# Tuning a four-helix minibinder against an actinomycete cyclase

The target is a cyclase from an Actinomycetes bacterium, possibly one domain of it, and the starting design is an 89-residue minibinder.

Target sequence: MSEQAKERIRIDATIEKCFATLIDFASYPEWAGDLKEVHVVESDSEGRATVVEFRAAAMGRSTTYQLAYDYSAAPGRLSWSLVTGDLPRELDGAYVLTPAADGSSATDVEYELAVDLVYPIPGFVKRRAEGRIIKTALSELKARVEGSPRPVDED

Starting design: DEEELEELFRKLIRAFRRYYQRNPEALERLSRAFRERNGTEFDPDSDESFDAVLRPLLAALFGRSSNNEYEFREDLVELLEEYEEEEEQ

Predicted complex (target, then binder):
Amino acid sequence: MSEQAKERIRIDATIEKCFATLIDFASYPEWAGDLKEVHVVESDSEGRATVVEFRAAAMGRSTTYQLAYDYSAAPGRLSWSLVTGDLPRELDGAYVLTPAADGSSATDVEYELAVDLVYPIPGFVKRRAEGRIIKTALSELKARVEGSPRPVDED
Amino acid sequence: DEEELEELFRKLIRAFRRYYQRNPEALERLSRAFRERNGTEFDPDSDESFDAVLRPLLAALFGRSSNNEYEFREDLVELLEEYEEEEEQ
């Protein structure tokens, strides 16, 4: 039984920059701390990755899974579903990107996620894990998109 | 600190074990999935069987960034506390 968790964050950057960062899968290991390897398995005729394999590792353990990405509502939405994985049975989600209503060039980014595993676990464990995954992902995306301060290279 | 983390895992293994003891359908699903993935029968009386399921699962869910073992331990402590609160109902 999958229930979707979600959270949102404001990123001080355009939708275009946020979206470009999200689909630059090869760079994920530079900023998404749990993702050790990312490999594009399939691409569409425009060169966009449609199936991507991830190896997430922490604490001496790893899990490998493949996600299929749906670009039909890009750039306002990037969604995915699980193709295969060693521990996940469901890992479906989406980023929803909306221009900030305040007239700035900022973007509101919502991350939606439904996790289910091959082993059943108590719901409170599942909910806590989803919350941790989402908050970490949004925080790391924000840091990547807005950039780490580099005094010489930044305006 | 390694000893503290191992104690947390042992406590979580016991809590997880009690969860399955009270949820026979979940235990049946766990046993079936374990057999399919490992080729052996799950032993509900074996701490080793639960450890084989729980440790990689918890690491995958909460073991983000080894740079911050403190956050990982805090998540495990909070899970254990929340589990015990749910059990009292």

The binder's first two helices gather around the target loop from V118 to P122. Helix 3 lies against target R61, L117 and the helix carrying V125 and A129. Helix 4 meets target M59 and F124 and offers acidic side chains to target R128 and R132.

All structures and outcomes here are computed predictions, untested by experiment. Each candidate is made from the incumbent, the best design so far, and compared with it.

## G63Y, S65R and L79F

Binder G63 grazes target D34 and A58, S65 has no lasting contact, and L79 rests on target F124, V125 and R128. Would G63Y, S65R and L79F together loosen the binder's grip?

Yes, its predicted grip loosens sharply. Y63 reaches target A58 and M59, R65 finds no partner, and F79 keeps only F124. A poorly fitting ring at 79 or the loss of a flexible loop glycine could be responsible.

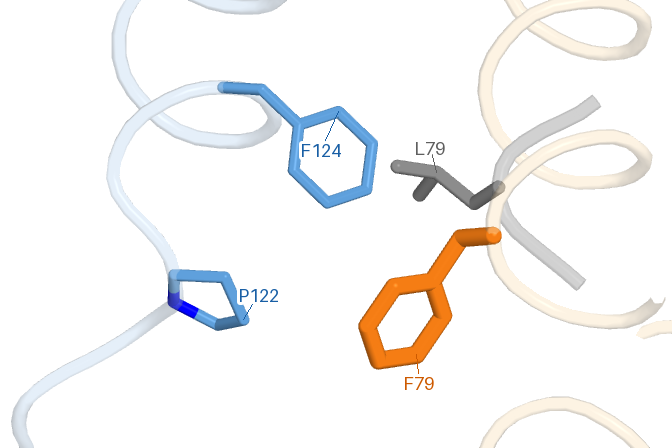
L79F near target P122 and F124, with the old binder laid onto the new pose; in close-ups the old side chain is gray, the new one orange and the target's residues blue. These views use one predicted model apiece and draw its polar contacts as dashes; the text goes by what most predictions agree on, which may be fewer bonds.

## Y20I, R29V and A33Y

Binder Y20 hydrogen-bonds to the backbone of target P120, R29 lies against that proline, and A33 touches target Y119. Would Y20I, R29V and A33Y hurt how the binder sticks?

Yes, they are predicted to hurt badly. The binder cannot be placed reliably, so its contacts are unknown. Isoleucine cannot make the tyrosine's hydrogen bond, and a ring at 33 may crowd Y119, but neither is tested alone.

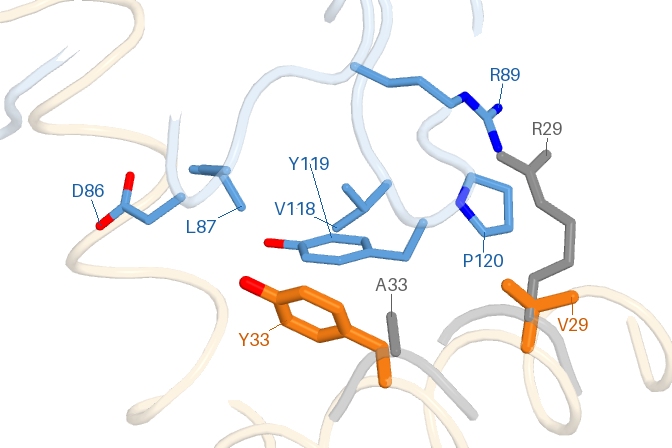
A33Y and R29V with target D86, L87, R89, V118, Y119 and P120.

## A26V

Binder A26 touches target P120. Would A26V be worth keeping?

Not especially; predicted binding barely changes. Valine meets the same proline, while binder Y19 and L57 slip off target I121. The extra bulk seems tolerated but unrewarded, and the starting design remains the incumbent.

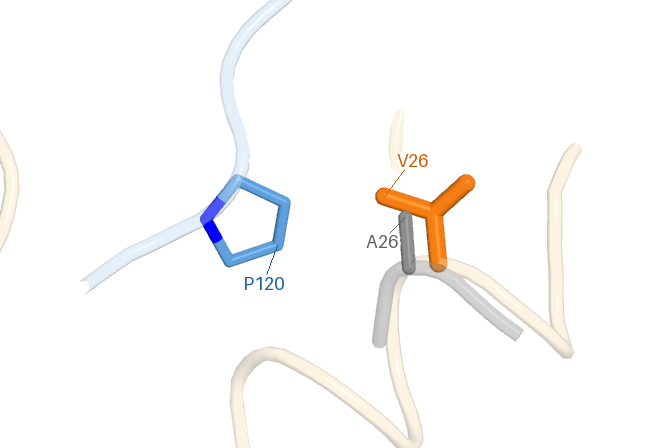
A26V beside target P120.

## A60F

Binder A60, on helix 3, only brushes target T63 and L87. Would the A60F variant lose grip?

No, its grip is predicted to tighten, and it becomes the incumbent. The ring nestles among target T63, Y65, L87, P88, L91 and L117. It probably fills a largely hydrophobic pocket that alanine leaves empty, shielding greasy surface from water.

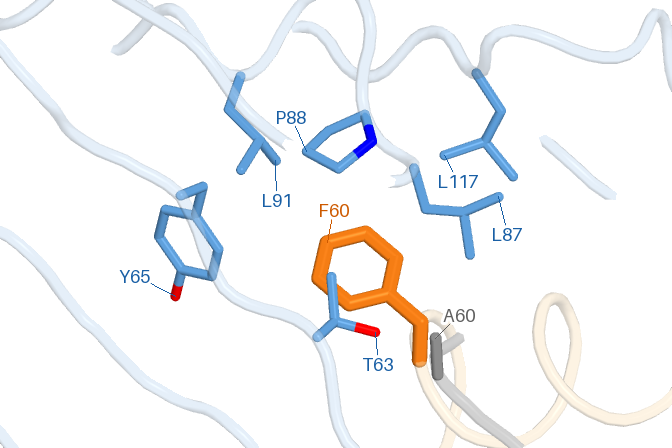
A60F among target T63, Y65, L87, P88, L91 and L117.

## R64Y

Binder R64, in the loop after helix 3, touches target T136 and A137 and forms salt bridges with target D34 and E140. Would R64Y hurt binding?

No, the prediction shows no real effect, and arginine stays. Tyrosine lies along target A56 to A58 and R61 to T63, hydrogen-bonding to the backbone of S62. The new patch may roughly repay the lost salt bridges.

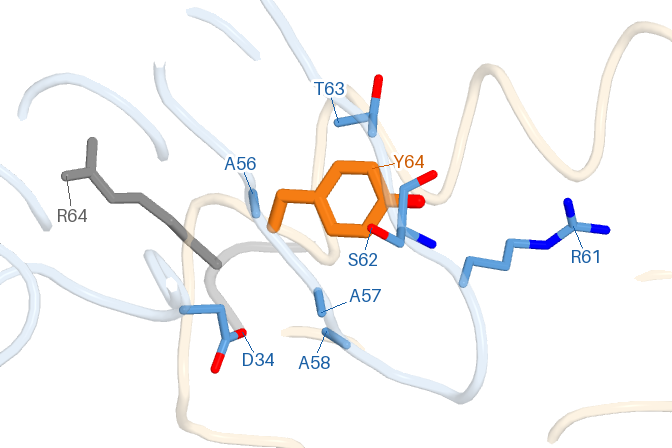
R64Y with target D34, A56 to A58 and R61 to T63, the old binder laid onto the new pose.

## A52E

Binder A52 makes no persistent contact with the target. Would A52E be worth adopting?

Yes, predicted binding improves, and E52 joins F60 in the incumbent. The glutamate only skims target R61, so direct contact explains little. Its negative charge may help offset the repulsion between that arginine and binder R55.

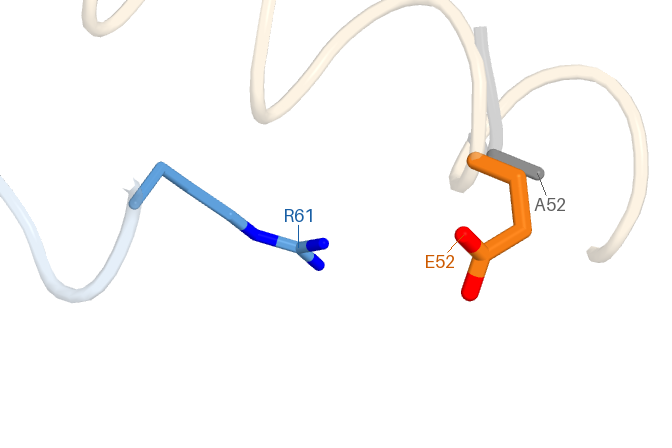
A52E near target R61.

## V53A, F60A and E71D

Binder V53 touches target Y119, F60 occupies the pocket by target L87, and E71 grazes target R132. Would V53A, F60A and E71D loosen the grip?

Yes, the modelled grip is far weaker. A53 still meets Y119, D71 falls short of the target, and A60 leaves the pocket nearly empty. Given the earlier gain from phenylalanine, F60A is the leading suspect, though the others may contribute.

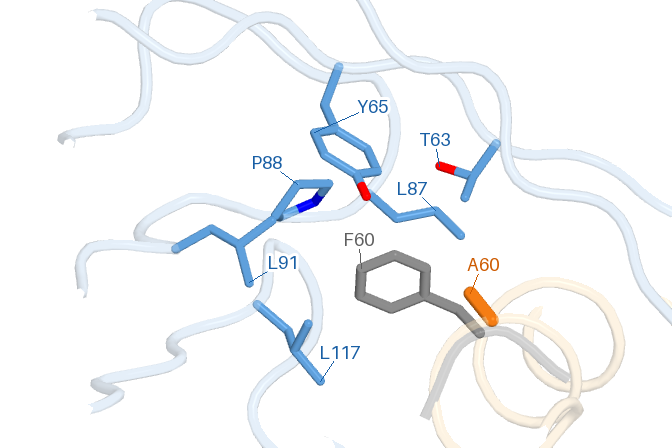
F60A among target T63, Y65, L87, P88, L91 and L117.

## R29E

Binder R29 leans on target P120, close to the equally positive target R89. Would R29E hurt binding?

No, it is expected to make little difference, and the incumbent stands. Glutamate keeps the proline contact and forms a salt bridge with R89. Water may screen these charges enough that pairing them earns little.

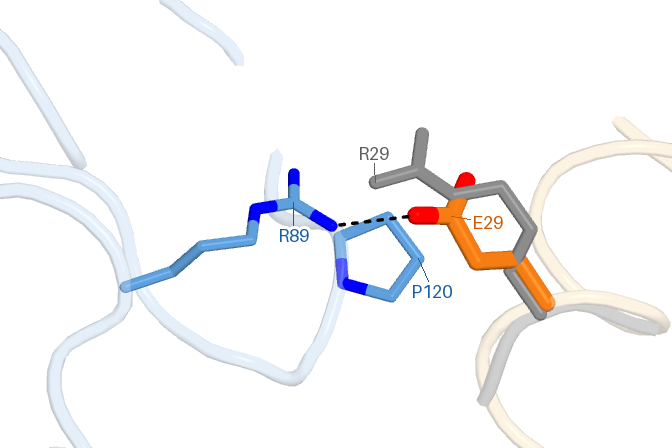
R29E with target R89 and P120.

## R64Y in the E52 background

In this incumbent, binder R64 touches target D34, I133 and T136, with a backbone hydrogen bond to D34. Would R64Y be worth keeping here?

No, predicted binding declines. Tyrosine again moves to the patch around target S62, while binder Y19, A26 and A33 lose contacts with the target loop around P120. The trade looks no better than even, and its balance may depend on the rest of the interface.

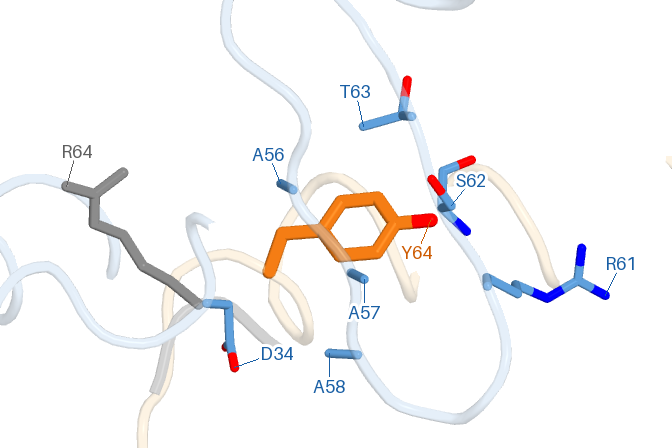
R64Y with target D34, A56 to A58 and R61 to T63.

## F72Q

Binder F72, on helix 4, rests against target M59. Would the F72Q variant lose grip?

Yes, it is predicted to lose a great deal. Glutamine hardly reaches M59, and binder F62 parts from target R128. A polar amide is probably a poor substitute for an aromatic face against methionine, and the ring may also brace the binder's own helices.

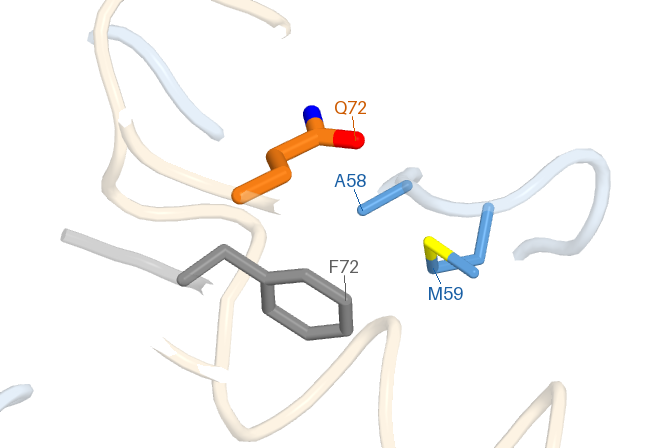
F72Q beside target A58 and M59.

## F60Y

Binder F60 sits among target T63, Y65, L87, P88, L91 and L117. Would F60Y, which adds just a hydroxyl, hurt binding?

Yes, it is predicted to hurt severely, so phenylalanine stays. Tyrosine retains only T63 and L87. The pocket likely has neither room nor a hydrogen-bond partner for the hydroxyl, which keeps the ring from seating.

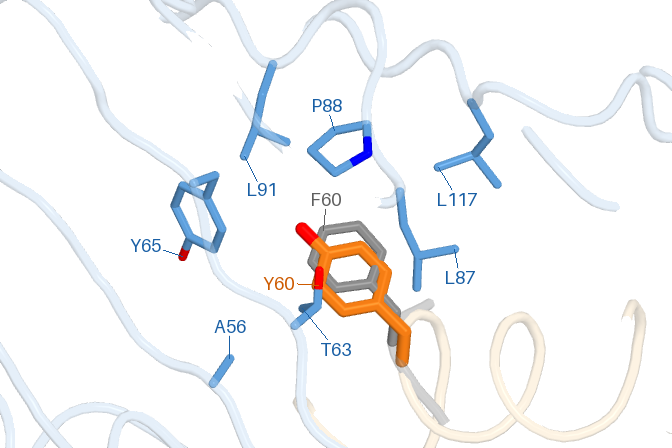
F60Y with target A56, T63, Y65, L87, P88, L91 and L117.

## Y19W, R29E and L54V

Binder Y19 covers target I121 and P122, R29 sits by target R89 and P120, and L54 stays clear of the target. Would Y19W, R29E and L54V be worth adopting together?

Yes, computed binding improves, and all three enter the incumbent. W19 covers the same residues, E29 pairs with R89, V54 remains out of contact, and binder F9 now reaches target M59. Since R29E alone changes little, the broader ring or an internal adjustment from valine may matter, but the credit cannot be divided.

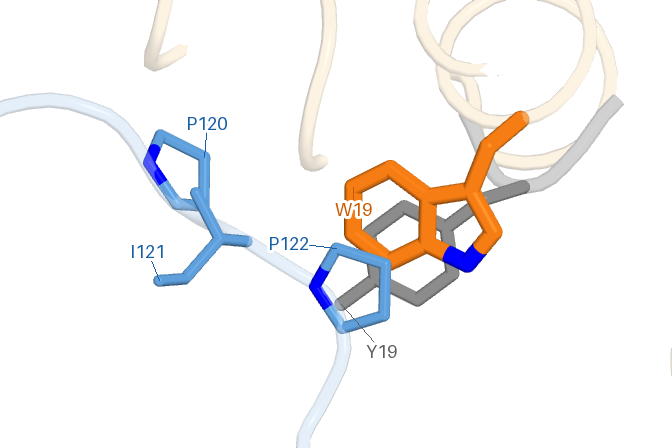
Y19W against target P120, I121 and P122.

## N68E

Binder N68 lies in a loop and has no regular partner on the target. Would N68E weaken the grip?

No, the predicted grip stays about the same, and the mutation is left behind. Glutamate finds no partner either, presumably because the position is too far from the target.

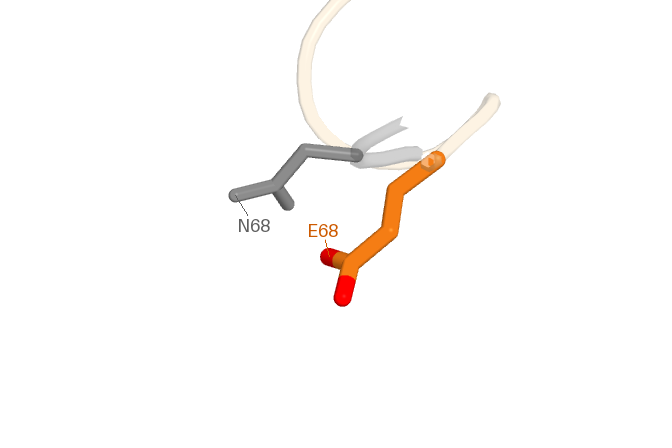
N68E, with no target residue close enough to be drawn.

## L79E

Binder L79 lies against target F124, V125 and R128. Would L79E hurt binding?

Yes, it is predicted to hurt. Glutamate gains a salt bridge with R128 and keeps F124 but loses V125, while binder F72 leaves target M59. The ion pair apparently cannot repay the loss of leucine's hydrophobic fit.

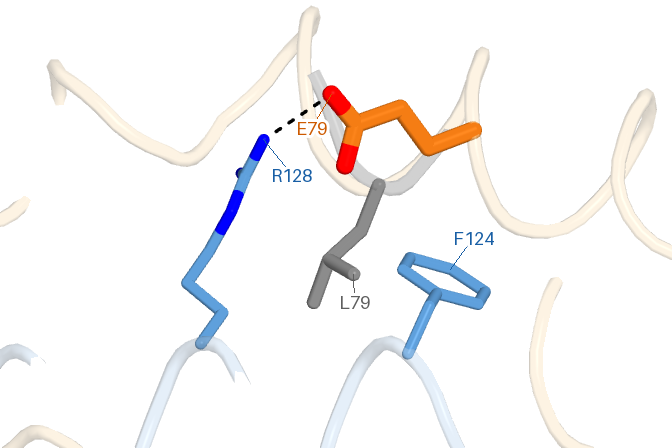
L79E with target F124 and R128, the old binder laid onto the new pose.

## R35E, R64Y and L79E

Binder R35 is not engaged with the target, R64 touches target T136 and A137 and pairs with E140, and L79 meets target F124, V125 and R128. Would R35E, R64Y and L79E be worth keeping?

No, modelled binding declines. E35 makes no contact, Y64 settles by target D34 and A56, and E79 again gives up V125 while pairing with R128. Binder D75 also loses its salt bridge to target R132. L79E, harmful alone, could account for the decline.

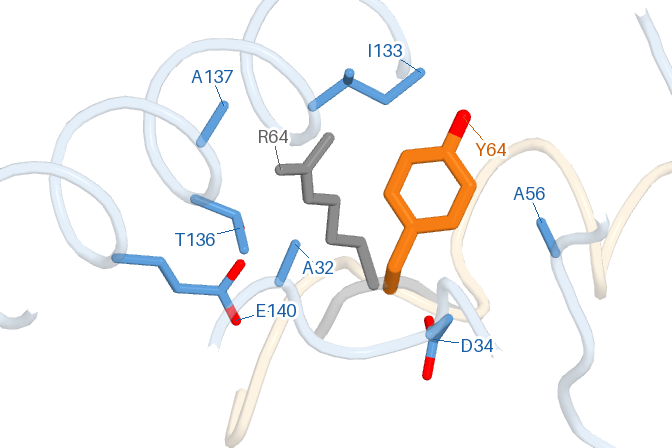
R64Y with target A32, D34, A56, I133, T136, A137 and E140.

## R64Y in the W19, E29 and V54 background

Binder R64 still lies by target T136 and A137, paired with E140. Would R64Y alone loosen this incumbent's grip?

No, the grip is expected to stay much the same, and arginine is retained. Tyrosine returns to the patch around target S62 and its backbone hydrogen bond. It seems to exchange one foothold for another, with no net gain in any background tried.

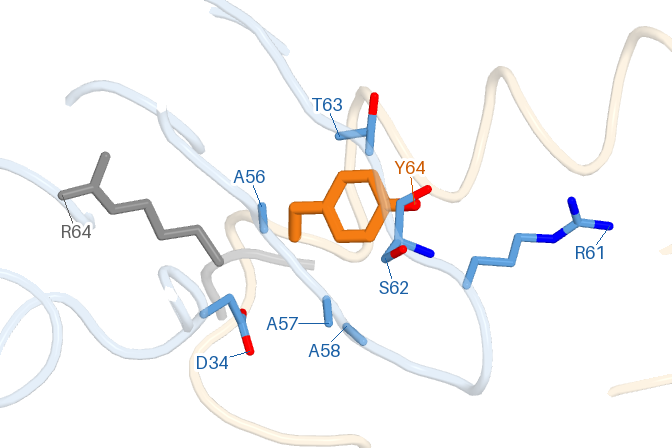
R64Y with target D34, A56 to A58 and R61 to T63.

## R37W, F62A and R64N

Binder R37 hydrogen-bonds to the backbone of target D86, F62 lies across target R128, A129 and R132, and R64 pairs with target E140. Would R37W, F62A and R64N hurt binding?

Yes, the predicted damage is large. W37 touches target V118 and Y119 without the hydrogen bond, A62 loses touch with the target, and N64 merely grazes target D34. Stripping the ring from position 62 is a plausible cause, but all three mutations give something up.

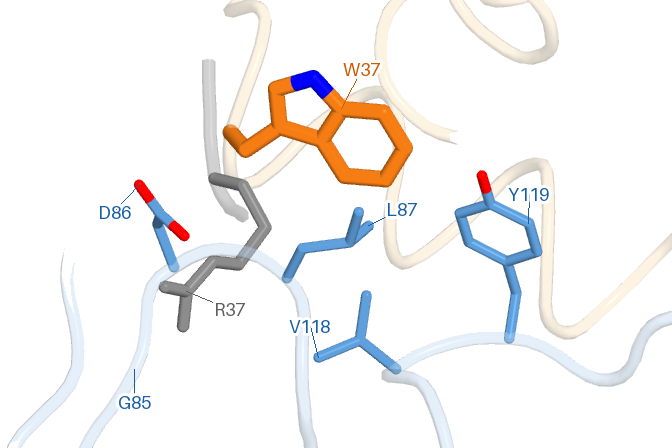
R37W with target G85, D86, L87, V118 and Y119.

## V53Y

Binder V53 sits against target Y119. Would V53Y be worth keeping?

No, predicted binding declines. Tyrosine reaches no partner beyond Y119, while binder F9, R64 and D75 lose contacts elsewhere. The larger ring may nudge the binder out of position.

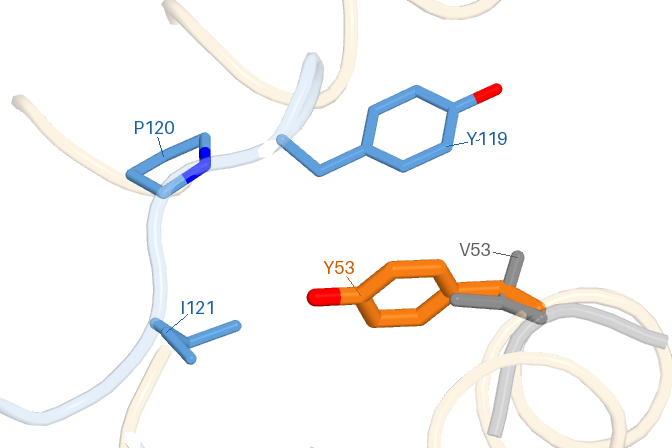
V53Y with target Y119, P120 and I121.

## What this target wants from a binder

The best design carries Y19W, R29E, A52E, L54V and A60F. It is predicted to bind far better than the start, with a confidently modelled interface.

Final design: DEEELEELFRKLIRAFRRWYQRNPEALEELSRAFRERNGTEFDPDSDESFDEVVRPLLAFLFGRSSNNEYEFREDLVELLEEYEEEEEQ

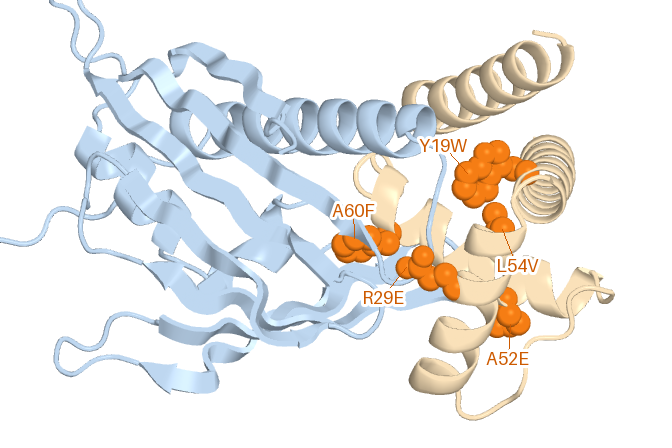
The final complex, with the target pale blue, the binder pale orange and side chains that differ from the start as orange spheres.

The predictions favor well-fitted hydrophobic side chains at the heart of the interface. The clearest preferences are phenylalanine at binder 60 for the pocket around target L87, L91 and L117, phenylalanine at 72 against target M59, and leucine at 79 against target F124 and V125. Binder L61 and F62 cover target A129, though neither is tested alone.

Around the target loop from V118 to P122, the favored design has aromatic rings at binder 19 and 20, compact side chains at 33 and 53, and hydrogen bonds from Y20, R37 and N38. Acidic residues complement the target's arginines: binder D51 and E52 pair with R61, E29 with R89, and D75 with R128 and R132. Of these, only E52 shows a predicted gain as a single mutation.

The predictions argue against a hydroxyl or a small side chain at binder 60, polar replacements at 72 or 79, and a bulky ring at 53. They also give no reason to trade arginine at 64 for tyrosine, or to accept a new salt bridge at the cost of a good hydrophobic fit.